# Swapping side chains in a minibinder against an ArsR family regulator

The target was an ArsR family transcriptional regulator from Pseudomonadota.

Target sequence: MASADIAFDDAARCLAELGHPHRLQIFQLLIRAGDTGLAVGEIQRQLGIPKSTLAHHLAQLLAAGLMTQEREGRVQRCRIAAARASAFINFFVTGCEGLPGIEHLPV

Starting binder sequence: MSKFSKKVAEELERIAENFDDLIEVMVEFLVRQGVSPEEIEKKEKKFKKIGRKFKRWVRRNVRKNQ

In silico complex, binder last:
Amino acid sequence: MASADIAFDDAARCLAELGHPHRLQIFQLLIRAGDTGLAVGEIQRQLGIPKSTLAHHLAQLLAAGLMTQEREGRVQRCRIAAARASAFINFFVTGCEGLPGIEHLPV
Amino acid sequence: MSKFSKKVAEELERIAENFDDLIEVMVEFLVRQGVSPEEIEKKEKKFKKIGRKFKRWVRRNVRKNQ
């Protein structure tokens, strides 16, 4: 496992962002695209949502570190941040004792 | 809203409602990373168990208190 450590606050942010249906759909599309990634226009066409709405969701995923965005000529290409995604998943599997599903959350 | 702000409550409910889809996406990621089927099955079982506990917690502590 190349990246095992993620701070609790970072993992909580990732969970919050991926808990939104559109952001989860974007994340899934990027997983499927692999290293090639997807241009923003391709993501928009597949989701069928307004450009401003998509831009908001992409900004949230970018801020959480769950994807990267790079300019390729006139297009912006999005790719999954695999190391961050792995760390997030491992947090759930190995360190989930502090996760929201346990009694530590405020009543 | 003494326990949670409205925004926090809405986020928790959204996560709970979409948790099964999140599990599916995480499993697909593990497949793409080349994780063995046996290890994926183990992780998926843990995700599902966590999801059930979280959904139950949200039902009892978030939805009831709105």

All structures and effects described here were predicted computationally, and none was checked by experiment.

## Mutant 1: N18D and F29H

Swapping the binder's N to D at position 18 and F to H at position 29 was predicted to destabilize the complex. In the binder's first helix, N18 had hydrogen-bonded to the backbone of target G19, while F29 lay against target I31, I80, A82, A85, S86 and I89. That largely nonpolar patch probably suited histidine less, but the mutant could not be placed reliably, and neither swap was isolated.

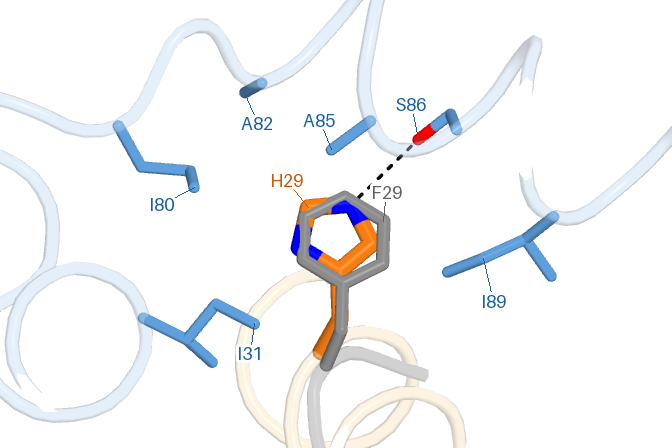
F to H at binder position 29 near target I31, I80 and I89, with the old side chain gray, the new one orange and target residues blue. The close-ups each come from a single predicted structure, whose polar contacts are dashed; the description keeps to bonds found in a majority of the models.

## Mutant 2: I15L and F29Y

The complex was also predicted to be destabilized by I to L at position 15 with F to Y at position 29. Binder I15 had rested on target L15 and A16, and the mutant's binding geometry was uncertain. Even conservative swaps can matter: leucine moves a branch point, and tyrosine adds a hydroxyl that is costly to bury without a partner.

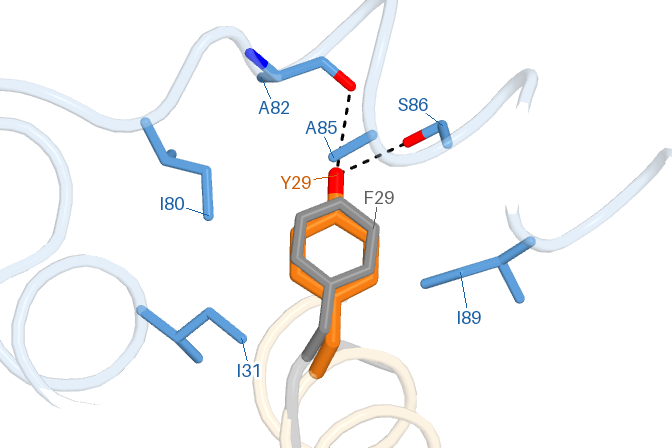
F to Y at binder position 29, among target I31, I80, A85 and I89.

## Mutant 3: E11Y and K43G

Together, E to Y at position 11 and K to G at position 43 were predicted to destabilize the complex. Binder E11 had only grazed target A16, while K43, in the second helix, leaned on target V93. No dependable arrangement emerged. Glycine removes the side chain and tends to loosen helices, either of which could have contributed.

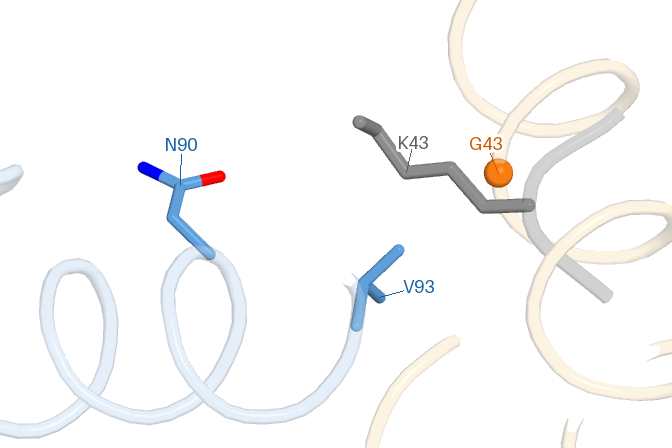
K to G at binder position 43, beside target N90 and V93.

## Mutant 4: N18E and K46Q

Changing N to E at position 18 and K to Q at position 46 gave a predicted loss of complex stability. Binder N18 had met target G19 and P21, and binder K46 had touched target V93. Both swaps made the binder's charge more negative, but without a trustworthy structure the cause remained open.

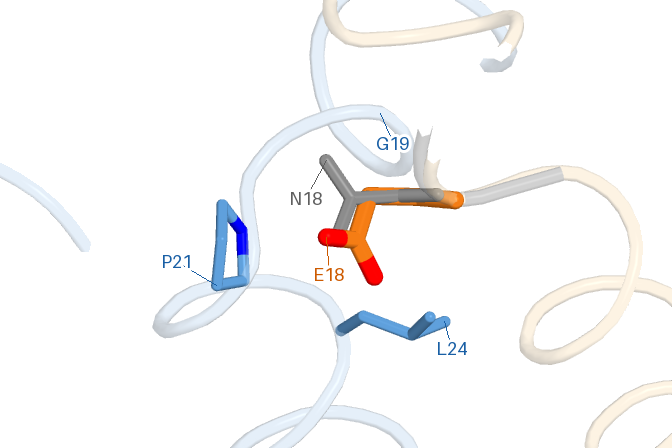
N to E at binder position 18, with target G19, P21 and L24.

## Mutant 5: F47W and W57V

The mutant with F to W at position 47 and W to V at position 57 was predicted to destabilize the complex. Binder F47 had sat against target I89, F92 and V93, and binder W57 against target L105. The new contacts were unresolved, leaving crowding at 47 and lost packing at 57 as possible explanations.

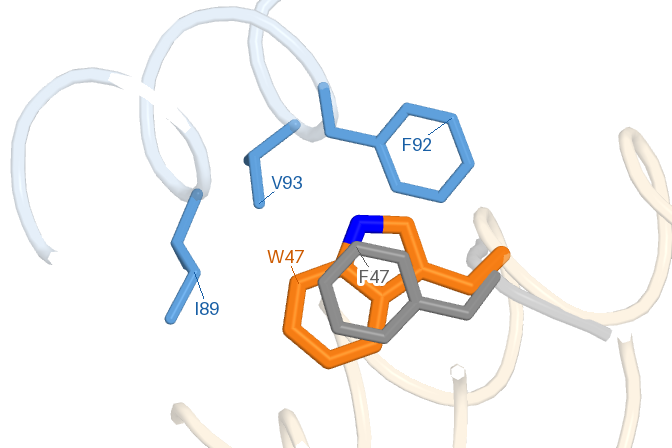
F to W at binder position 47, with target I89, F92 and V93.

## Mutant 6: E11M and I50W

Swapping E to M at position 11 and I to W at position 50 left predicted stability about unchanged, so the start remained the running best. Binder M11 settled against target A16. Binder W50 kept isoleucine's contacts with target F92 and C96 and also reached L15 and L99. Elsewhere, binder W57 traded target L105 for I102. The broader packing brought no clear benefit, for reasons the contacts did not reveal.

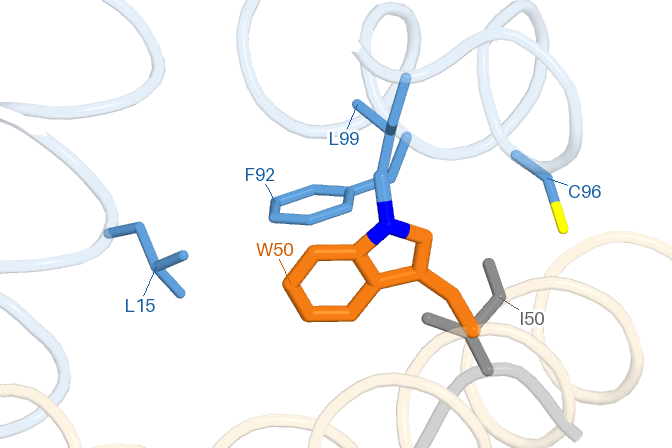
I to W at binder position 50, with target L15, F92, C96 and L99.

## Mutant 7: V25E and K53S

A large destabilization of the complex was predicted for V to E at position 25 with K to S at position 53. Binder V25 had nestled against target L24, F27 and Q28, whereas binder K53 had no lasting partner. Although the mutant's placement was unreliable, burying a carboxylate beside nonpolar side chains seemed the likelier problem, since charges resist giving up their surrounding water.

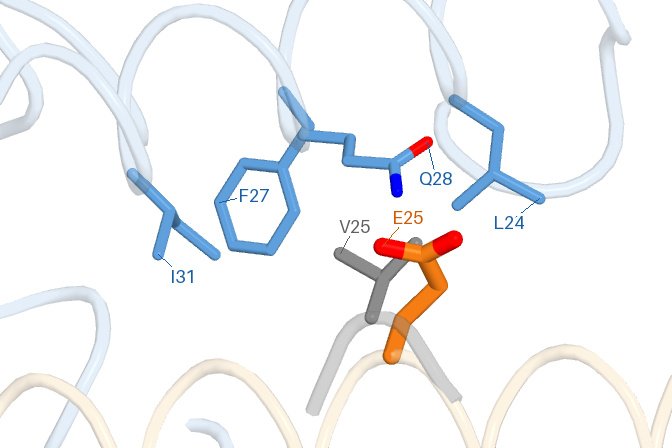
V to E at binder position 25, with target L24, F27, Q28 and I31.

## Mutant 8: F29N and Q33H

The swaps F to N at position 29 and Q to H at position 33 were predicted to destabilize the complex greatly. Binder Q33 had merely brushed target A82 and S86, and the mutant found no convincing fit. A small, polar asparagine probably could not replace the ring of binder F29, although every swap at 29 came with a second change.

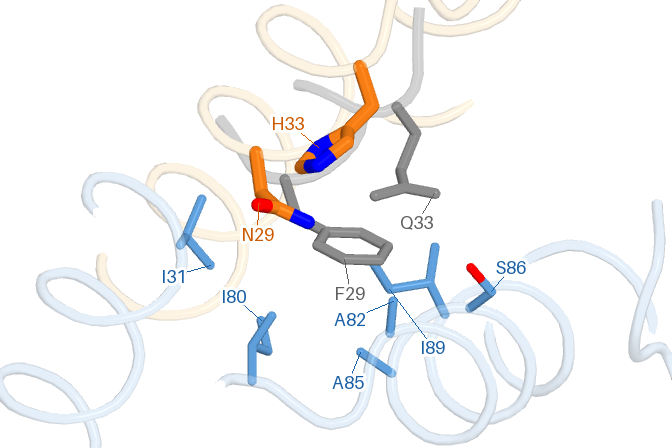
F to N at binder position 29 and Q to H at position 33, overlaid on the earlier design's pose near target I31, A82, S86 and I89.

## Mutant 9: D21Y and W57F

Combining D to Y at position 21 with W to F at position 57 was predicted to stabilize the complex greatly, and both swaps entered the running best. Binder D21 had scarcely reached target L24, but Y21 lay against target L24 and Q25 and hydrogen-bonded to Q28. A ring tipped with a hydroxyl plausibly suited this mixed surface.

Binder F57 contacted target I102 in place of L105, and binder K46 gained a salt bridge to target E97. The improvement therefore could not be assigned to either swap alone.

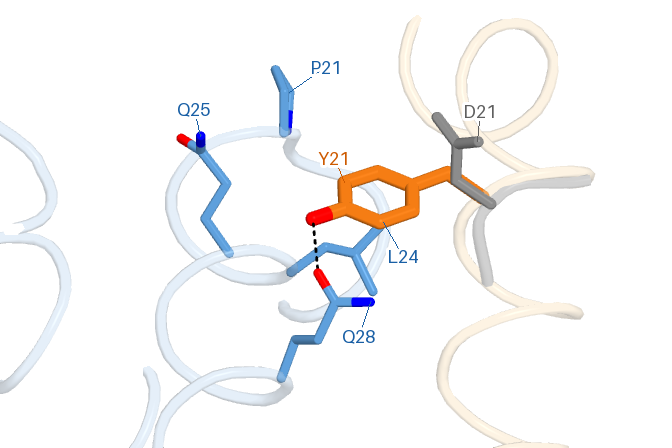
D to Y at binder position 21, with target P21, L24, Q25 and Q28.

## Mutant 10: L12K and N18Q

Against the new running best, L to K at position 12 with N to Q at position 18 was predicted to destabilize the complex severely. Binder K12 lost leucine's faint contact with target L105. Binder Q18 stayed on target P21 and added hydrogen bonds to the backbone of target L18 and G19. However, binder R14 left target H20, and binder I15 left target L15 and A16. The new bonds may have come at the expense of neighboring packing.

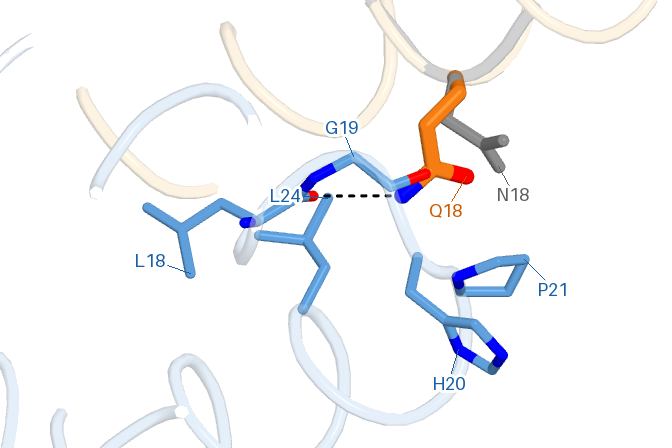
N to Q at binder position 18, with target L18, G19, H20 and P21.

## Mutant 11: F47I and F54M

Predicted stability hardly moved with F to I at position 47 and F to M at position 54, and neither was kept. Binder I47 held target F92 and V93 but lost I89. Binder F54 had rested on target I102, whereas M54 only skimmed target L15. Both replacements remained hydrophobic, which may explain the tolerance.

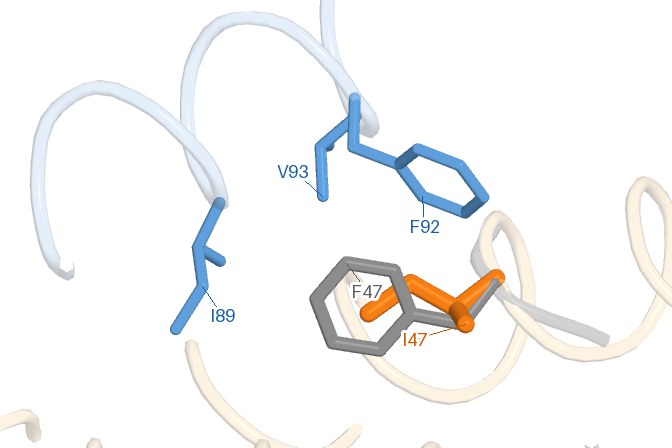
F to I at binder position 47, with target I89, F92 and V93.

## Mutant 12: E11R and I50F

Swapping E to R at position 11 and I to F at position 50 was predicted to stabilize the complex, and this mutant became the running best. Binder R11 formed a salt bridge to target E17, where E11 had lacked a steady partner, though it also approached the positive target R23.

Binder F50 extended beyond target F92 and C96 to L15, L99 and I102. A ring seemed suited to this hydrophobic patch, but tryptophan had made similar contacts without a gain in mutant 6, so ring shape, the accompanying swap or the changed background may have mattered.

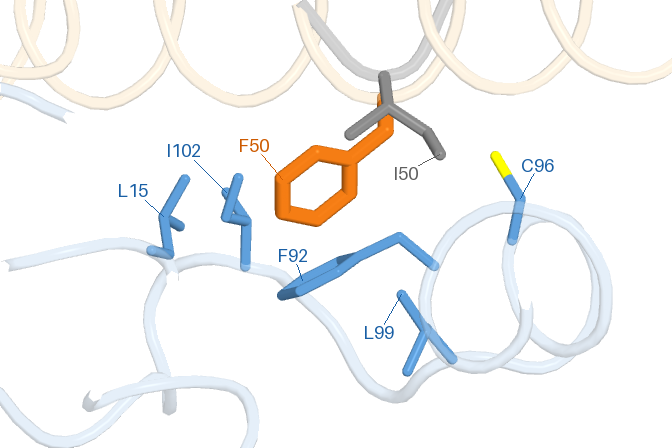
I to F at binder position 50, with target L15, F92, C96, L99 and I102.

## Mutant 13: R32S and Q33N

The pair R to S at position 32 and Q to N at position 33 was predicted to destabilize the complex strongly. Binder R32 had lain along target I31 and hydrogen-bonded to the backbone of target R32. Serine retained only a glancing contact with target I31, and binder N33 lost a faint one with target A82. The shorter side chains apparently lacked the necessary reach.

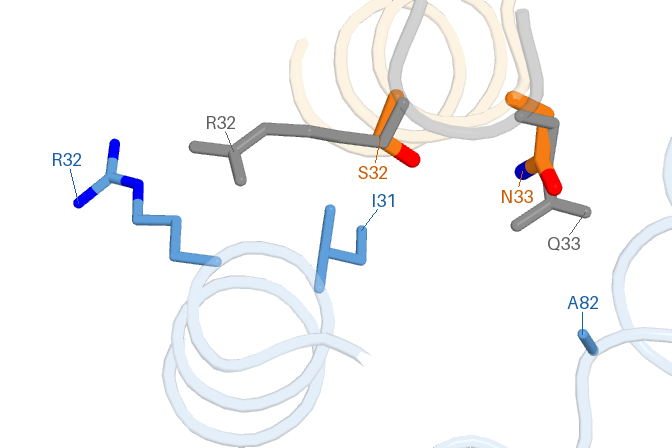
R to S at binder position 32 and Q to N at position 33, with target I31, R32 and A82.

## Mutant 14: L12K

On its own, L to K at position 12 was predicted to stabilize the complex, and it joined the running best. Like leucine, lysine contacted target V107, presumably through its hydrocarbon stem. Nearby, binder R14 gained hydrogen bonds to the backbone of target A16 and G19 while leaving P21. Binder R11 lost both its salt bridge to target E17 and its unfavorable proximity to target R23.

The benefit thus appeared indirect. It also cast suspicion on Q18 in mutant 10, although the background had since changed.

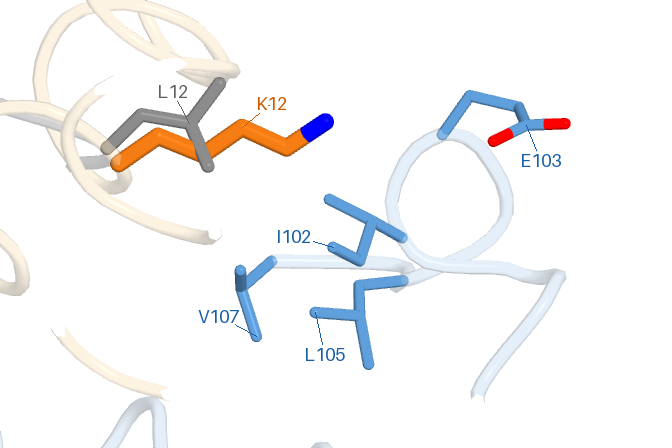
L to K at binder position 12, with target I102, E103, L105 and V107.

## Mutant 15: E13I and F47L

The swaps E to I at position 13 and F to L at position 47 were predicted to leave the complex about as stable, and were not retained. Neither residue at 13 engaged the target consistently. Binder L47 kept target F92 and exchanged F88 for V93, again suggesting that this position did not require a ring.

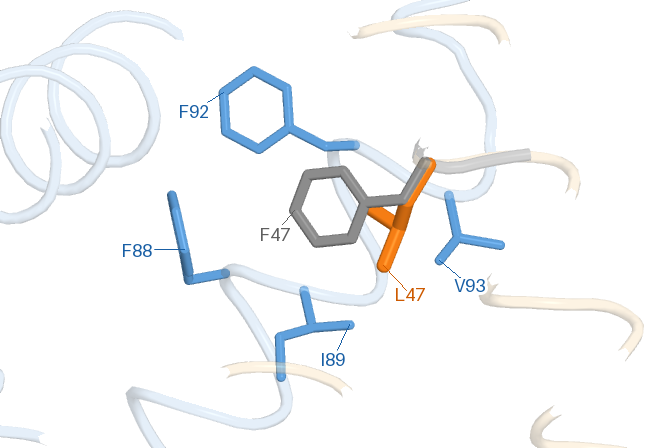
F to L at binder position 47, with target F88, I89, F92 and V93.

## Mutant 16: Q33E

Changing Q to E at position 33 had no clear predicted effect on stability, and the running best stood. Both side chains only grazed target A82. At this edge of the interface, the new charge could probably remain in water.

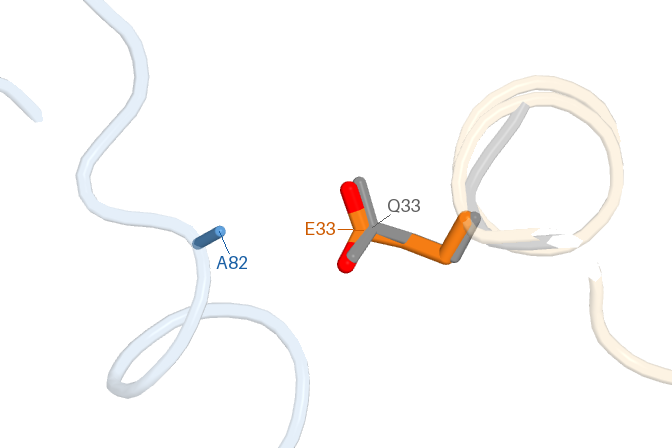
Q to E at binder position 33, beside target A82.

## Mutant 17: N18Q and F47L

The complex was predicted to be destabilized by N to Q at position 18 with F to L at position 47. Binder Q18 still touched target P21, and binder L47 met target F92 and V93, but binder R14 lost its hydrogen bonds to target A16 and G19 and its contact with H20. Because L47 had been tolerated in mutant 15, the longer side chain at 18 was the likelier cause.

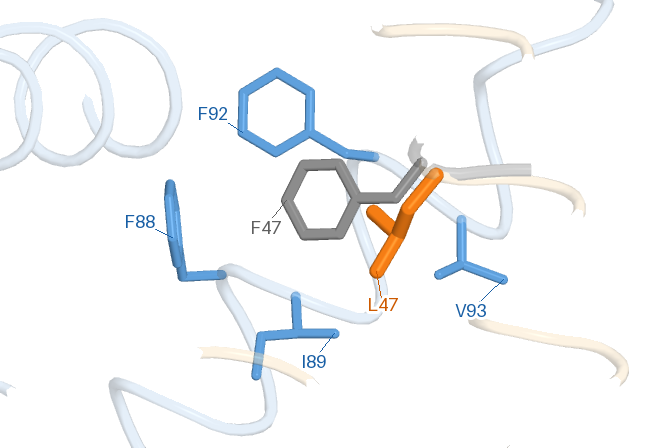
F to L at binder position 47, near target F88, F92 and V93.

## Mutant 18: K46M and F57V

With K to M at position 46 and F to V at position 57, predicted stability was essentially the same, and neither swap was adopted. Binder M46 preserved the contact with target V93, and binder V57 those with target I102 and E103. Neither the charge nor the ring appeared essential in this background.

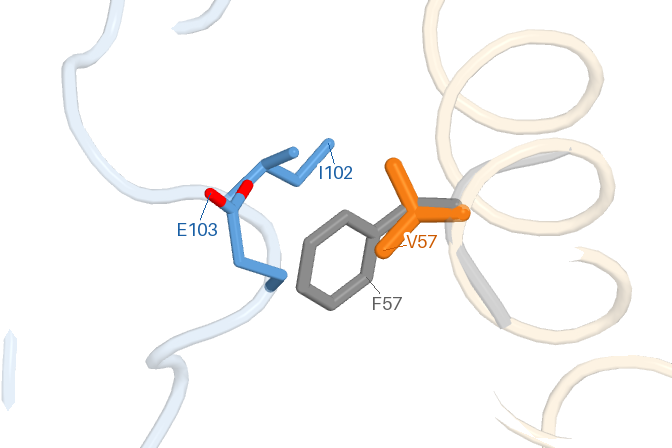
F to V at binder position 57, with target I102 and E103.

## Mutant 19: K53A

Trimming K to A at position 53 was predicted to be about neutral for the complex and was not carried forward. Binder K53 had lightly brushed target C96, E97 and I102, while alanine brushed only I102. Such marginal contacts probably contributed little.

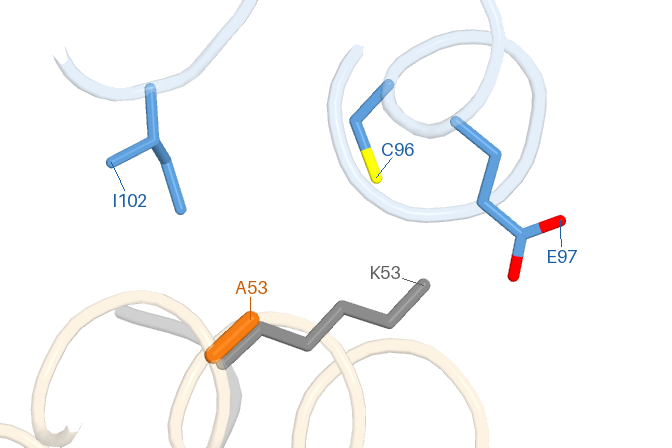
K to A at binder position 53, with target C96, E97 and I102.

## The best design and what the predictions favored

Mutant 14 was the best design overall, with a confidently modelled interface and a complex predicted to be far more stable than the starting one. It carried E to R at position 11, L to K at position 12, D to Y at position 21, I to F at position 50 and W to F at position 57.

Final binder sequence: MSKFSKKVAERKERIAENFDYLIEVMVEFLVRQGVSPEEIEKKEKKFKKFGRKFKRFVRRNVRKNQ

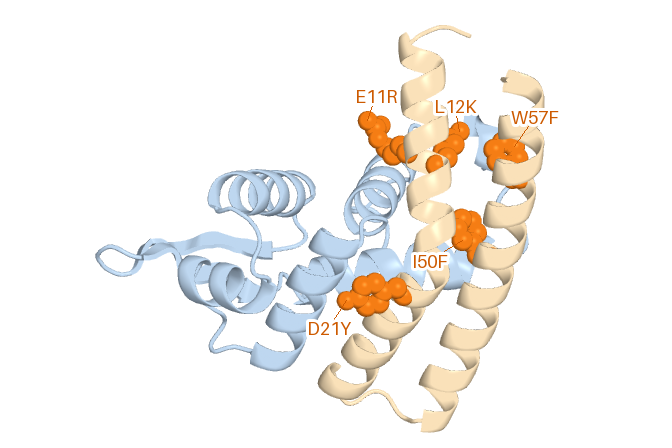
The whole final complex, with the target pale blue, the binder pale orange and side chains that differ from the start as orange spheres.

The predictions favored a hydrophobic center. On the binder's first helix, L22, V25, M26, F29 and L30 covered a target surface including L24, F27, I31 and I89. On its second helix, position 47 accepted phenylalanine, leucine or isoleucine against target F92, and F50, introduced with R11, spread across the patch around target C96 and L99.

Around that center, they favored binder side chains combining packing with polar character: Y21 reaching target Q28, E28 pairing with target R32, a long R32 beside target I31, and R14 bonding to the target backbone at A16 and G19. Lysine was preferred at binder position 12 when asparagine was kept at 18, while positions 33, 46, 53 and 57 allowed some variation.

The predictions argued against a charge at binder position 25, more polar replacements for F29, acidic or longer residues at 18, a short side chain at 32, glycine at 43 and tryptophan at 47. Each of these warnings came from paired swaps and so remained an inference. Added contacts alone did not ensure a predicted gain, especially when neighboring residues lost theirs.